# Minibinder design against the MD-2-related lipid-recognition domain-containing protein of Phlebotominae

Target sequence: MFRYILVGLLAAGISADLMDGITPCPNNVPLPLDVYVYGCDSLPCWVHNGDIVYFEMDFRVERFTQTLKPGVSLILGPLQIPFEIPPEDQDACGGLIGIVRCPLYQDDIARYGLGMKVEAPVSGVTVNLEFWLEDDWGQRVVCYRREQRIDQPRAIGEK

Starting binder: MPDFIKTPEEAERIERALAALRPDFPVLVLLRIAADRGDPDDQDDFKRYFKAVQGKLMPLANIPPEDAEELVKADLKRHLAEYVRRHGPEALAA

Here is the predicted structure of the unmutated complex.
């Protein structure tokens, strides 16, 4: 318990722990212990379509986990739009932070980080972003949902 | 300053973002020192932590990954130089 609090406090300088706005995925997949979205003070986080979003999460694995693969979907009403993870991020073990590495053993706690360019077919909406990690058996070891506001693309030349 | 910085406003945003990430740089320095000793696991630890610092910098400074990588490398070089000044060059050898 206190290890999670210490890690969260040390990481919280420019981001907020957003667990109050984090909701579970279907099928009782474990929630992360903490989620931090950088550049975001409160949910929903606001980005322009085409911006990069970066988040970190602490999570516990319930069993021996040899590999990890990420998954992202944008949920808008009845639509669930899979987000394509670039090849360089498909091995989520490469996104584990600190000295924890795959394989993970039962009850290990790890911190995972991912940056992704938000590209949605529509702007001016709030979607539910669903993120998960799958193990080497294809089981989701952790999953969460959060709101993401996606505004119009930045004007050409605007940074 | 890196070539991709075009305005004083961009420079200021980047400086604030790097200042916000300052607590990560002592960790990154120690991981870099360990990685330079050649153990592949230590090299992997450094690479993954570097990627995390780069990842945080992107939204805070509103810059693409390649520009963030350049900035993290440059700032790490400065922090490493400061570490060696404080602890002596023998701190790099283990």
């Amino acid at each position: 318990m206190f290890r999670y609090i210490l890690v969260g406090l040390l990481a919280a300088g420019i981001s907020a722990d957003l667990m109050d706005g984090i909701t579970p995925c279907p099928n009782n997949v474990p929630l992360p212990l903490d989620v931090y979205v950088y550049g975001c003070d409160s949910l929903p986080c606001w980005v322009h379509n085409g911006d990069i979003v970066y988040f970190e999460m602490d999570f516990r694995v319930e069993r021996f986990t040899q590999t990890l693969k990420p998954g992202v979907s944008l949920i808008l009403g009845p639509l669930q739009i899979p987000f394509e993870i670039p090849p360089e991020d498909q091995d989520a073990c490469g996104g584990l932070i600190g000295i924890v590495r795959c394989p993970l053993y039962q009850d290990d706690i790890a911190r995972y980080g991912l940056g992704m360019k938000v590209e949605a077919p529509v702007s001016g909406v709030t979607v539910n972003l669903e993120f998960w990690l799958e193990d080497d058996w294809g089981q989701r070891v952790v999953c969460y949902r959060r709101e993401q506001r996606i505004d119009q693309p930045r004007a050409i030349g605007e940074k | 300053m890196p070539d991709f910085i075009k305005t004083p406003e961009e420079a200021e945003r980047i400086e604030r973002a790097l200042a916000a990430l300052r607590p990560d740089f002592p960790v990154l320095v120690l991981l870099r020192i360990a990685a330079d000793r050649g153990d592949p696991d230590d090299q992997d630890d450094f690479k993954r932590y570097f990627k995390a610092v780069q990842g945080k910098l992107m939204p805070l400074a509103n810059i693409p990954p390649e520009d963030a990588e350049e900035l993290v490398k440059a700032d790490l070089k400065r922090h490493l130089a400061e570490y060696v000044r404080r602890h002596g060059p023998e701190a790099l050898a283990a």

Every structure and binding outcome here is a computer prediction, with nothing measured in a laboratory.

## Step 1: M to L at position 58

The starting binder is the first template, the best design so far against which a mutation is judged. Its M58, in helix 2, rests against I52 on a target strand. With leucine there, predicted affinity falls steeply, and the model cannot place the binder reliably. Both side chains are hydrophobic, so shape is the likely issue: branched leucine may not fit where slender, flexible methionine does.

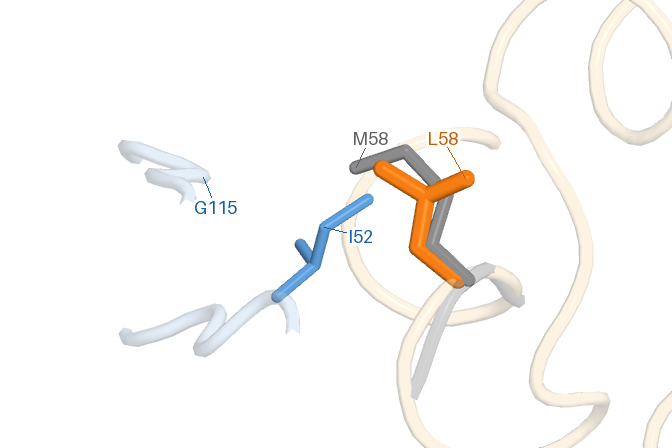
M to L at position 58, overlaid near target I52 and G115, with the old side chain gray, the new one orange and target residues blue. Throughout, dashed lines are the polar contacts of just the one model drawn; the discussion ignores those that don't recur across predictions.

## Step 2: K to V at position 51

Binder K51, also in helix 2, forms a salt bridge with target D89. The valine variant ranks far worse and has no dependable docked position. Valine cannot pair with a carboxylate and is less suited to a helix, and either could contribute. The template keeps its lysine.

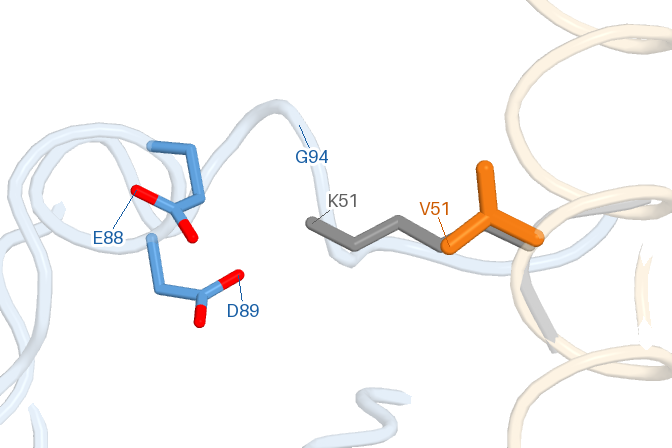
K to V at position 51, overlaid near target E88, D89 and G94.

## Step 3: K to R at position 56

K56 in binder helix 2 lies against target Y38 and Y54 and makes a salt bridge with target E56. Arginine raises predicted affinity sharply and enters the template.

R56 keeps those contacts and adds a hydrogen bond to Y38. Its flat guanidinium group offers several hydrogen-bond donors and suits aromatic neighbours, which probably outweighs any repulsion from the target's nearby R111.

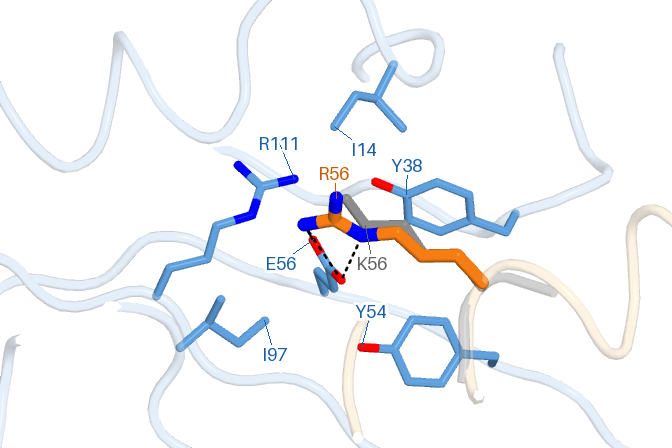
K to R at position 56, among target I14, Y38, Y54, E56, I97 and R111.

## Step 4: P to G at position 59

Binder P59, in helix 2, sits against the same two tyrosines. The design ranks better with glycine, so this mutation is carried forward.

G59 only grazes target Y38, G39 and Y54, but other binder residues engage: R56 now packs against target E56, L60 meets Y38, and N62 hydrogen-bonds to D51. Binder P65 loses contact with I52. Removing the rigid proline ring may let this stretch settle more favorably on the target.

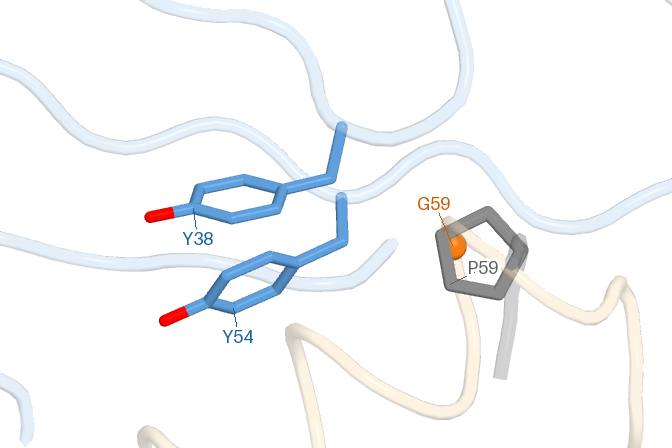
P to G at position 59, beside target Y38 and Y54.

## Step 5: R to K at position 78

R78, in binder helix 3, has no lasting contact with the target. Lysine leaves the ranking essentially unchanged and is not adopted. It makes no stable contact either, as expected for a conservative swap away from the interface.

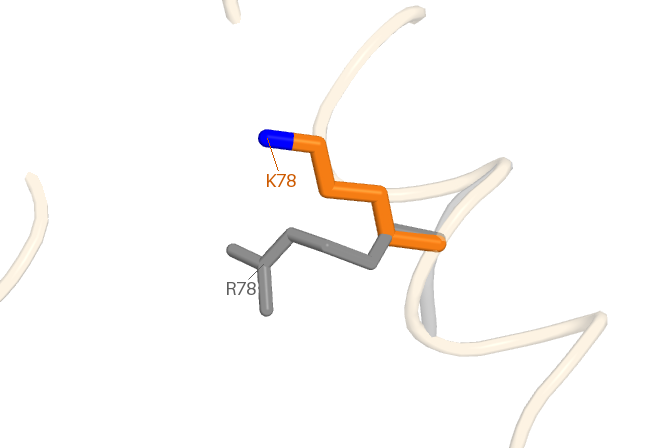
R to K at position 78, with no target residue close enough to draw.

## Step 6: V to E at position 27

V27, in binder helix 1, does not consistently touch the target in this template. Predicted affinity holds level with glutamate, and valine stays. E27 does form a salt bridge with target R3, but such a pair may barely repay the cost of taking both charges out of water.

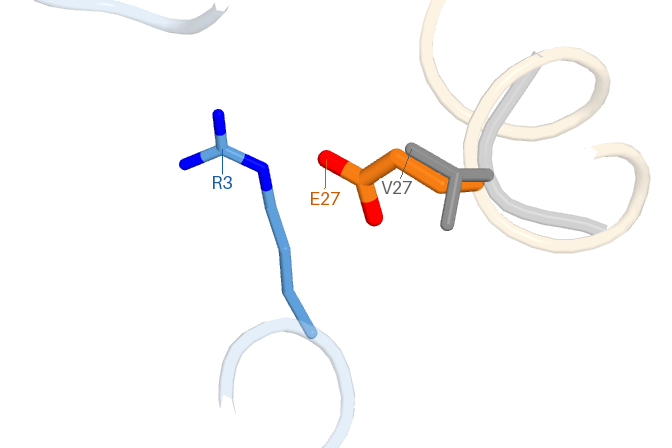
V to E at position 27, near target R3.

## Step 7: R to N at position 56

Binder R56 now packs against target Y38, Y54 and E56, with a hydrogen bond to the first and a salt bridge to the last. Asparagine ranks far worse, and no convincing complex emerges. Short and neutral, it probably cannot span the tyrosines, and it has no charge to offer the glutamate.

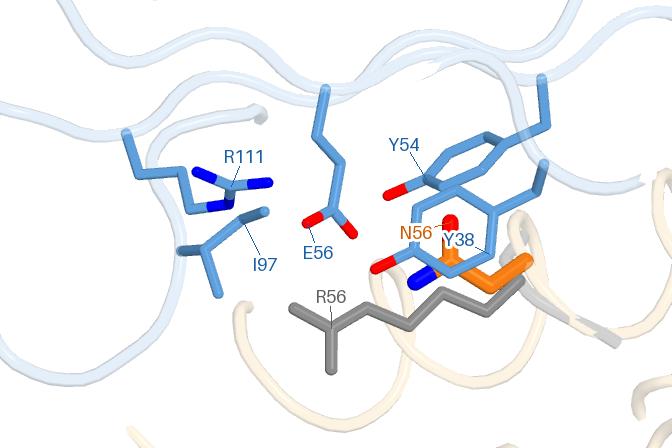
R to N at position 56, overlaid among target Y38, Y54, E56, I97 and R111.

## Step 8: A to L at position 52

Binder A52, in helix 2, packs against I97 in a target loop. Leucine brings a large fall in predicted affinity and is discarded.

L52 touches target V7 as well as I97, but the binder shifts. Its D41 loses packing and a backbone hydrogen bond with target R101. Its R48 trades a hydrogen bond to the G98 backbone for one to the C93 backbone and packs against R101. The larger side chain may crowd a space suited to alanine.

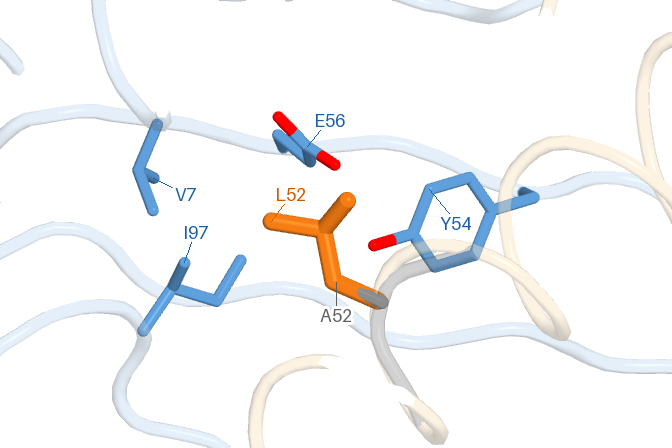
A to L at position 52, with target V7, Y54, E56 and I97.

## Step 9: P to E at position 26

P26, in binder helix 1, makes no persistent target contact. Predicted affinity rises with glutamate, which joins the template.

E26 also has no steady partner. The binder shifts, with the same contact changes at its D41 and R48 as in step 8. Since these accompany both a loss and a gain, they explain neither alone. Replacing proline may steady helix 1, but the contacts leave the cause open.

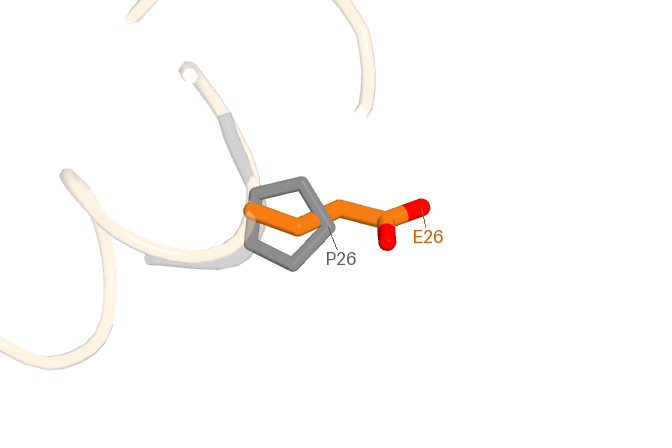
P to E at position 26, with no target residue close enough to draw.

## Step 10: D to E at position 75

Binder D75 lies in helix 3, clear of the interface. The glutamate variant ranks about the same, so the template stands. The extra methylene preserves the charge and brings no stable target contact.

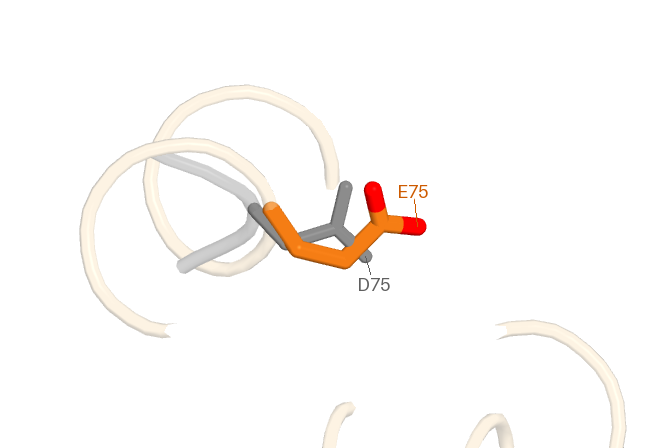
D to E at position 75, with no target residue close enough to draw.

## Step 11: R to Q at position 56

The template's R56 still engages both target tyrosines and target E56. With glutamine, predicted affinity falls heavily and the binder's placement becomes uncertain. Glutamine is longer than asparagine and can also donate hydrogen bonds, yet it fares no differently in kind. This suggests that the site needs positive charge, still greater reach, or both.

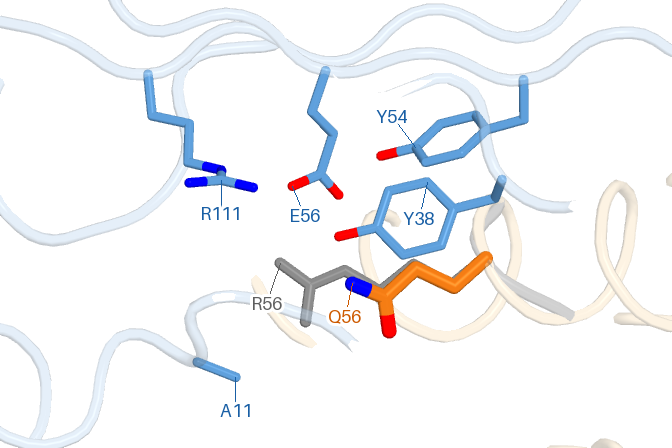
R to Q at position 56, overlaid among target A11, Y38, Y54, E56 and R111.

## Step 12: Y to F at position 49

Y49, in binder helix 2, only brushes target I97 in the current template. Phenylalanine makes no appreciable difference to the ranking and is not kept. It brushes I97 in the same way, so the hydroxyl appears dispensable.

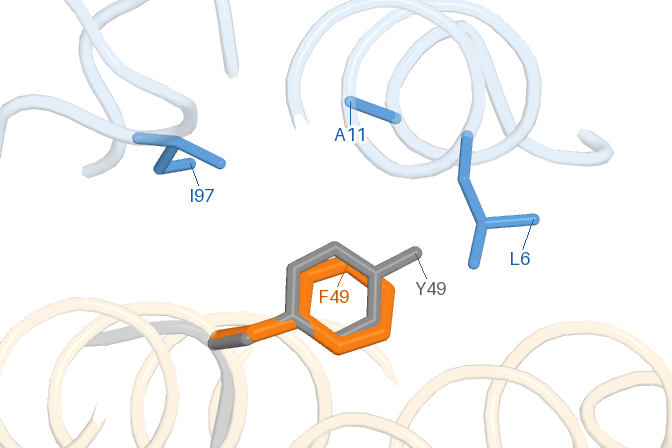
Y to F at position 49, near target L6, A11 and I97.

## Step 13: Y to H at position 49

The same binder tyrosine, lightly touching target I97, now gives way to a smaller, more polar ring. Predicted affinity again stays about level, and Y49 remains. Histidine loses even that light contact, implying that it contributes little.

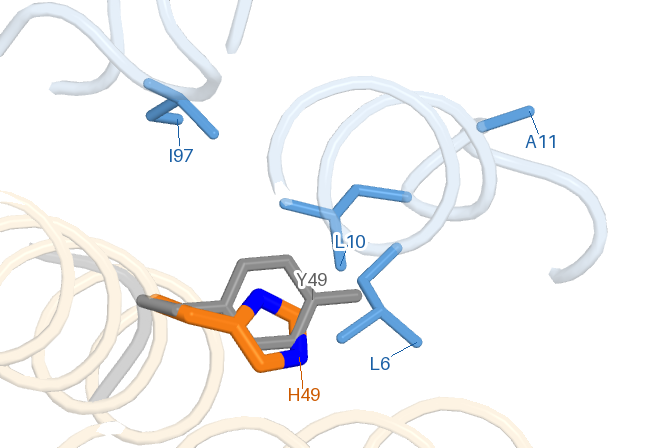
Y to H at position 49, near target L6, L10, A11 and I97.

## Step 14: R to K at position 48

R48, in binder helix 2, hydrogen-bonds to the backbone of target C93 and L96 and packs against G94 and R101, despite sharing the latter's charge. Lysine ranks worse, so arginine is retained.

K48 loses the hydrogen bonds and packing while staying near the positive R101. Charge alone is evidently insufficient: the forked guanidinium is probably what lets one side chain reach several backbone carbonyls.

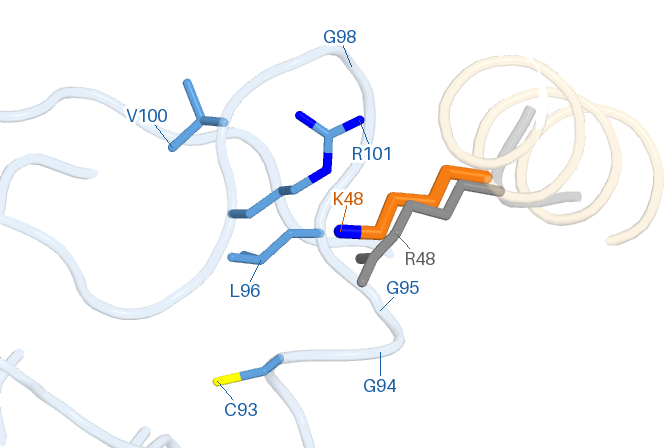
R to K at position 48, beside target C93, G94, G95, L96, G98, V100 and R101.

## Step 15: R to K at position 56

This mutation restores the original lysine where binder R56 contacts target Y38, Y54 and E56. Predicted affinity falls, and the template is unchanged.

K56 still lies against both tyrosines but makes neither the hydrogen bond nor, in this background, the salt bridge. Unlike the two amides, it keeps a defined pose. A long cationic side chain thus seems to hold the site, with arginine supplying the best polar contacts.

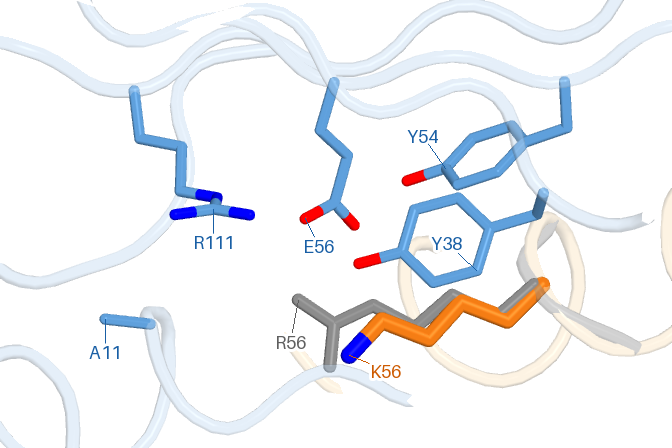
R to K at position 56, among target A11, Y38, Y54, E56 and R111.

## Step 16: D to K at position 41

Binder D41, in helix 2, has left target R101 and now just skims R3. Reversing its charge leaves the ranking much as it was, and aspartate stays. K41 finds no regular partner, which suggests that this position is peripheral in the present pose.

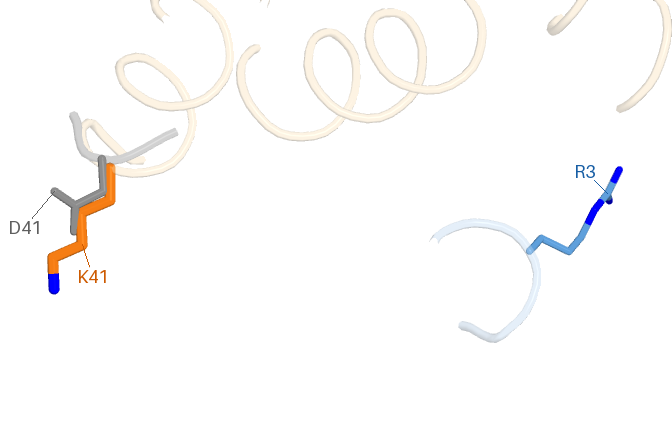
D to K at position 41, near target R3.

## Step 17: G to S at position 55

G55, in binder helix 2, makes only glancing contact with target Y54. The serine variant ranks worse and is set aside.

S55 packs against Y54, but binder R56 loses its own packing on that ring. Binder N62 also leaves target D51 and hydrogen-bonds to R154 instead. Even a small side chain here appears to displace more useful contacts.

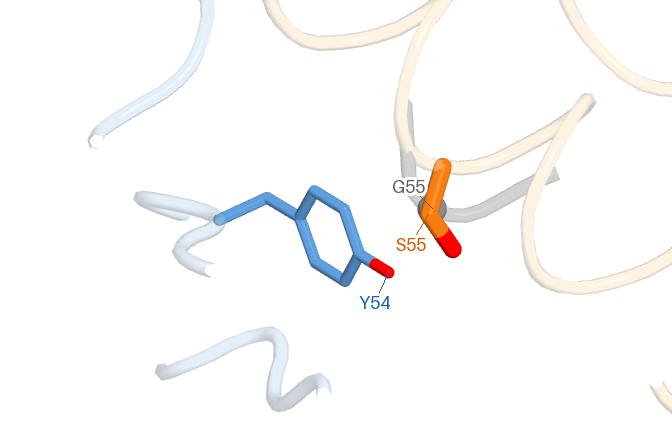
G to S at position 55, beside target Y54.

## Step 18: G to V at position 55

Valine puts a branched, hydrophobic group where binder G55 grazes target Y54. Predicted affinity falls drastically, with no trustworthy pose, and glycine is kept. The penalty grows from serine to valine, suggesting that the helix passes too close to Y54 to leave room for a side chain.

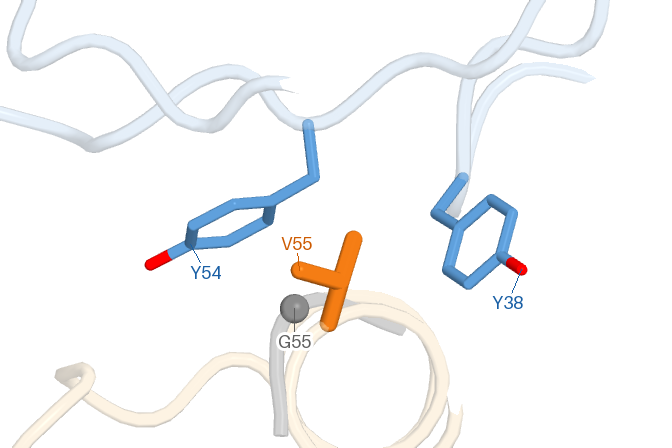
G to V at position 55, overlaid near target Y38 and Y54.

## What this target wants from a binder

The best design carries three mutations: K to R at position 56, P to G at position 59 and P to E at position 26. It ranks far better than the start and has a confidently predicted interface.

Final binder: MPDFIKTPEEAERIERALAALRPDFEVLVLLRIAADRGDPDDQDDFKRYFKAVQGRLMGLANIPPEDAEELVKADLKRHLAEYVRRHGPEALAA

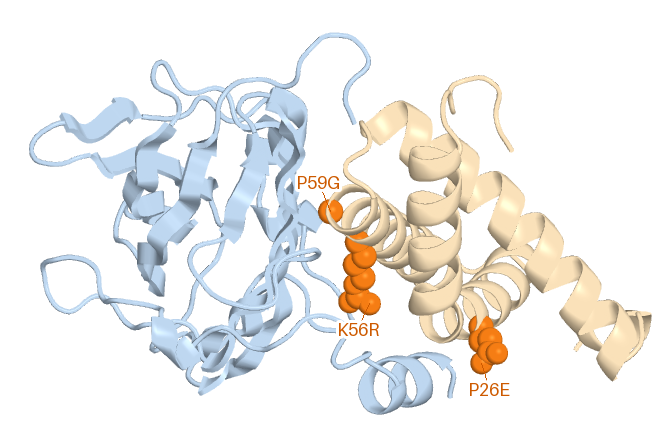
The final complex, with the target pale blue, the binder pale orange and the side chains that differ from the start as orange spheres.

The predictions favor an interface carried mainly by binder helix 2, with two arginines. R56 engages target Y38, Y54 and E56, while R48 hydrogen-bonds to the target backbone at C93 and L96. Lysine is a poorer substitute at both positions, and neutral amides at 56 are far poorer. Binder K51, paired with target D89, is strongly preferred to valine.

Around these anchors, the predictions favor a close fit: glycine at binder positions 55 and 59 beside the tyrosines, alanine at 52 against target I97, and methionine at 58 against target I52. Added bulk at 52 or 55 and leucine at 58 are best avoided. Glutamate is preferred to proline at 26, apparently for an indirect reason.

The final model also pairs binder D44 and D45 with target R101, D45 with R3, L60 with I14 and Y38, and N62 with D51 and the I52 backbone, though none of these binder residues is tested by mutation. Binder positions 27, 41, 49, 75 and 78 tolerate the substitutions tried, with no clear predicted gain.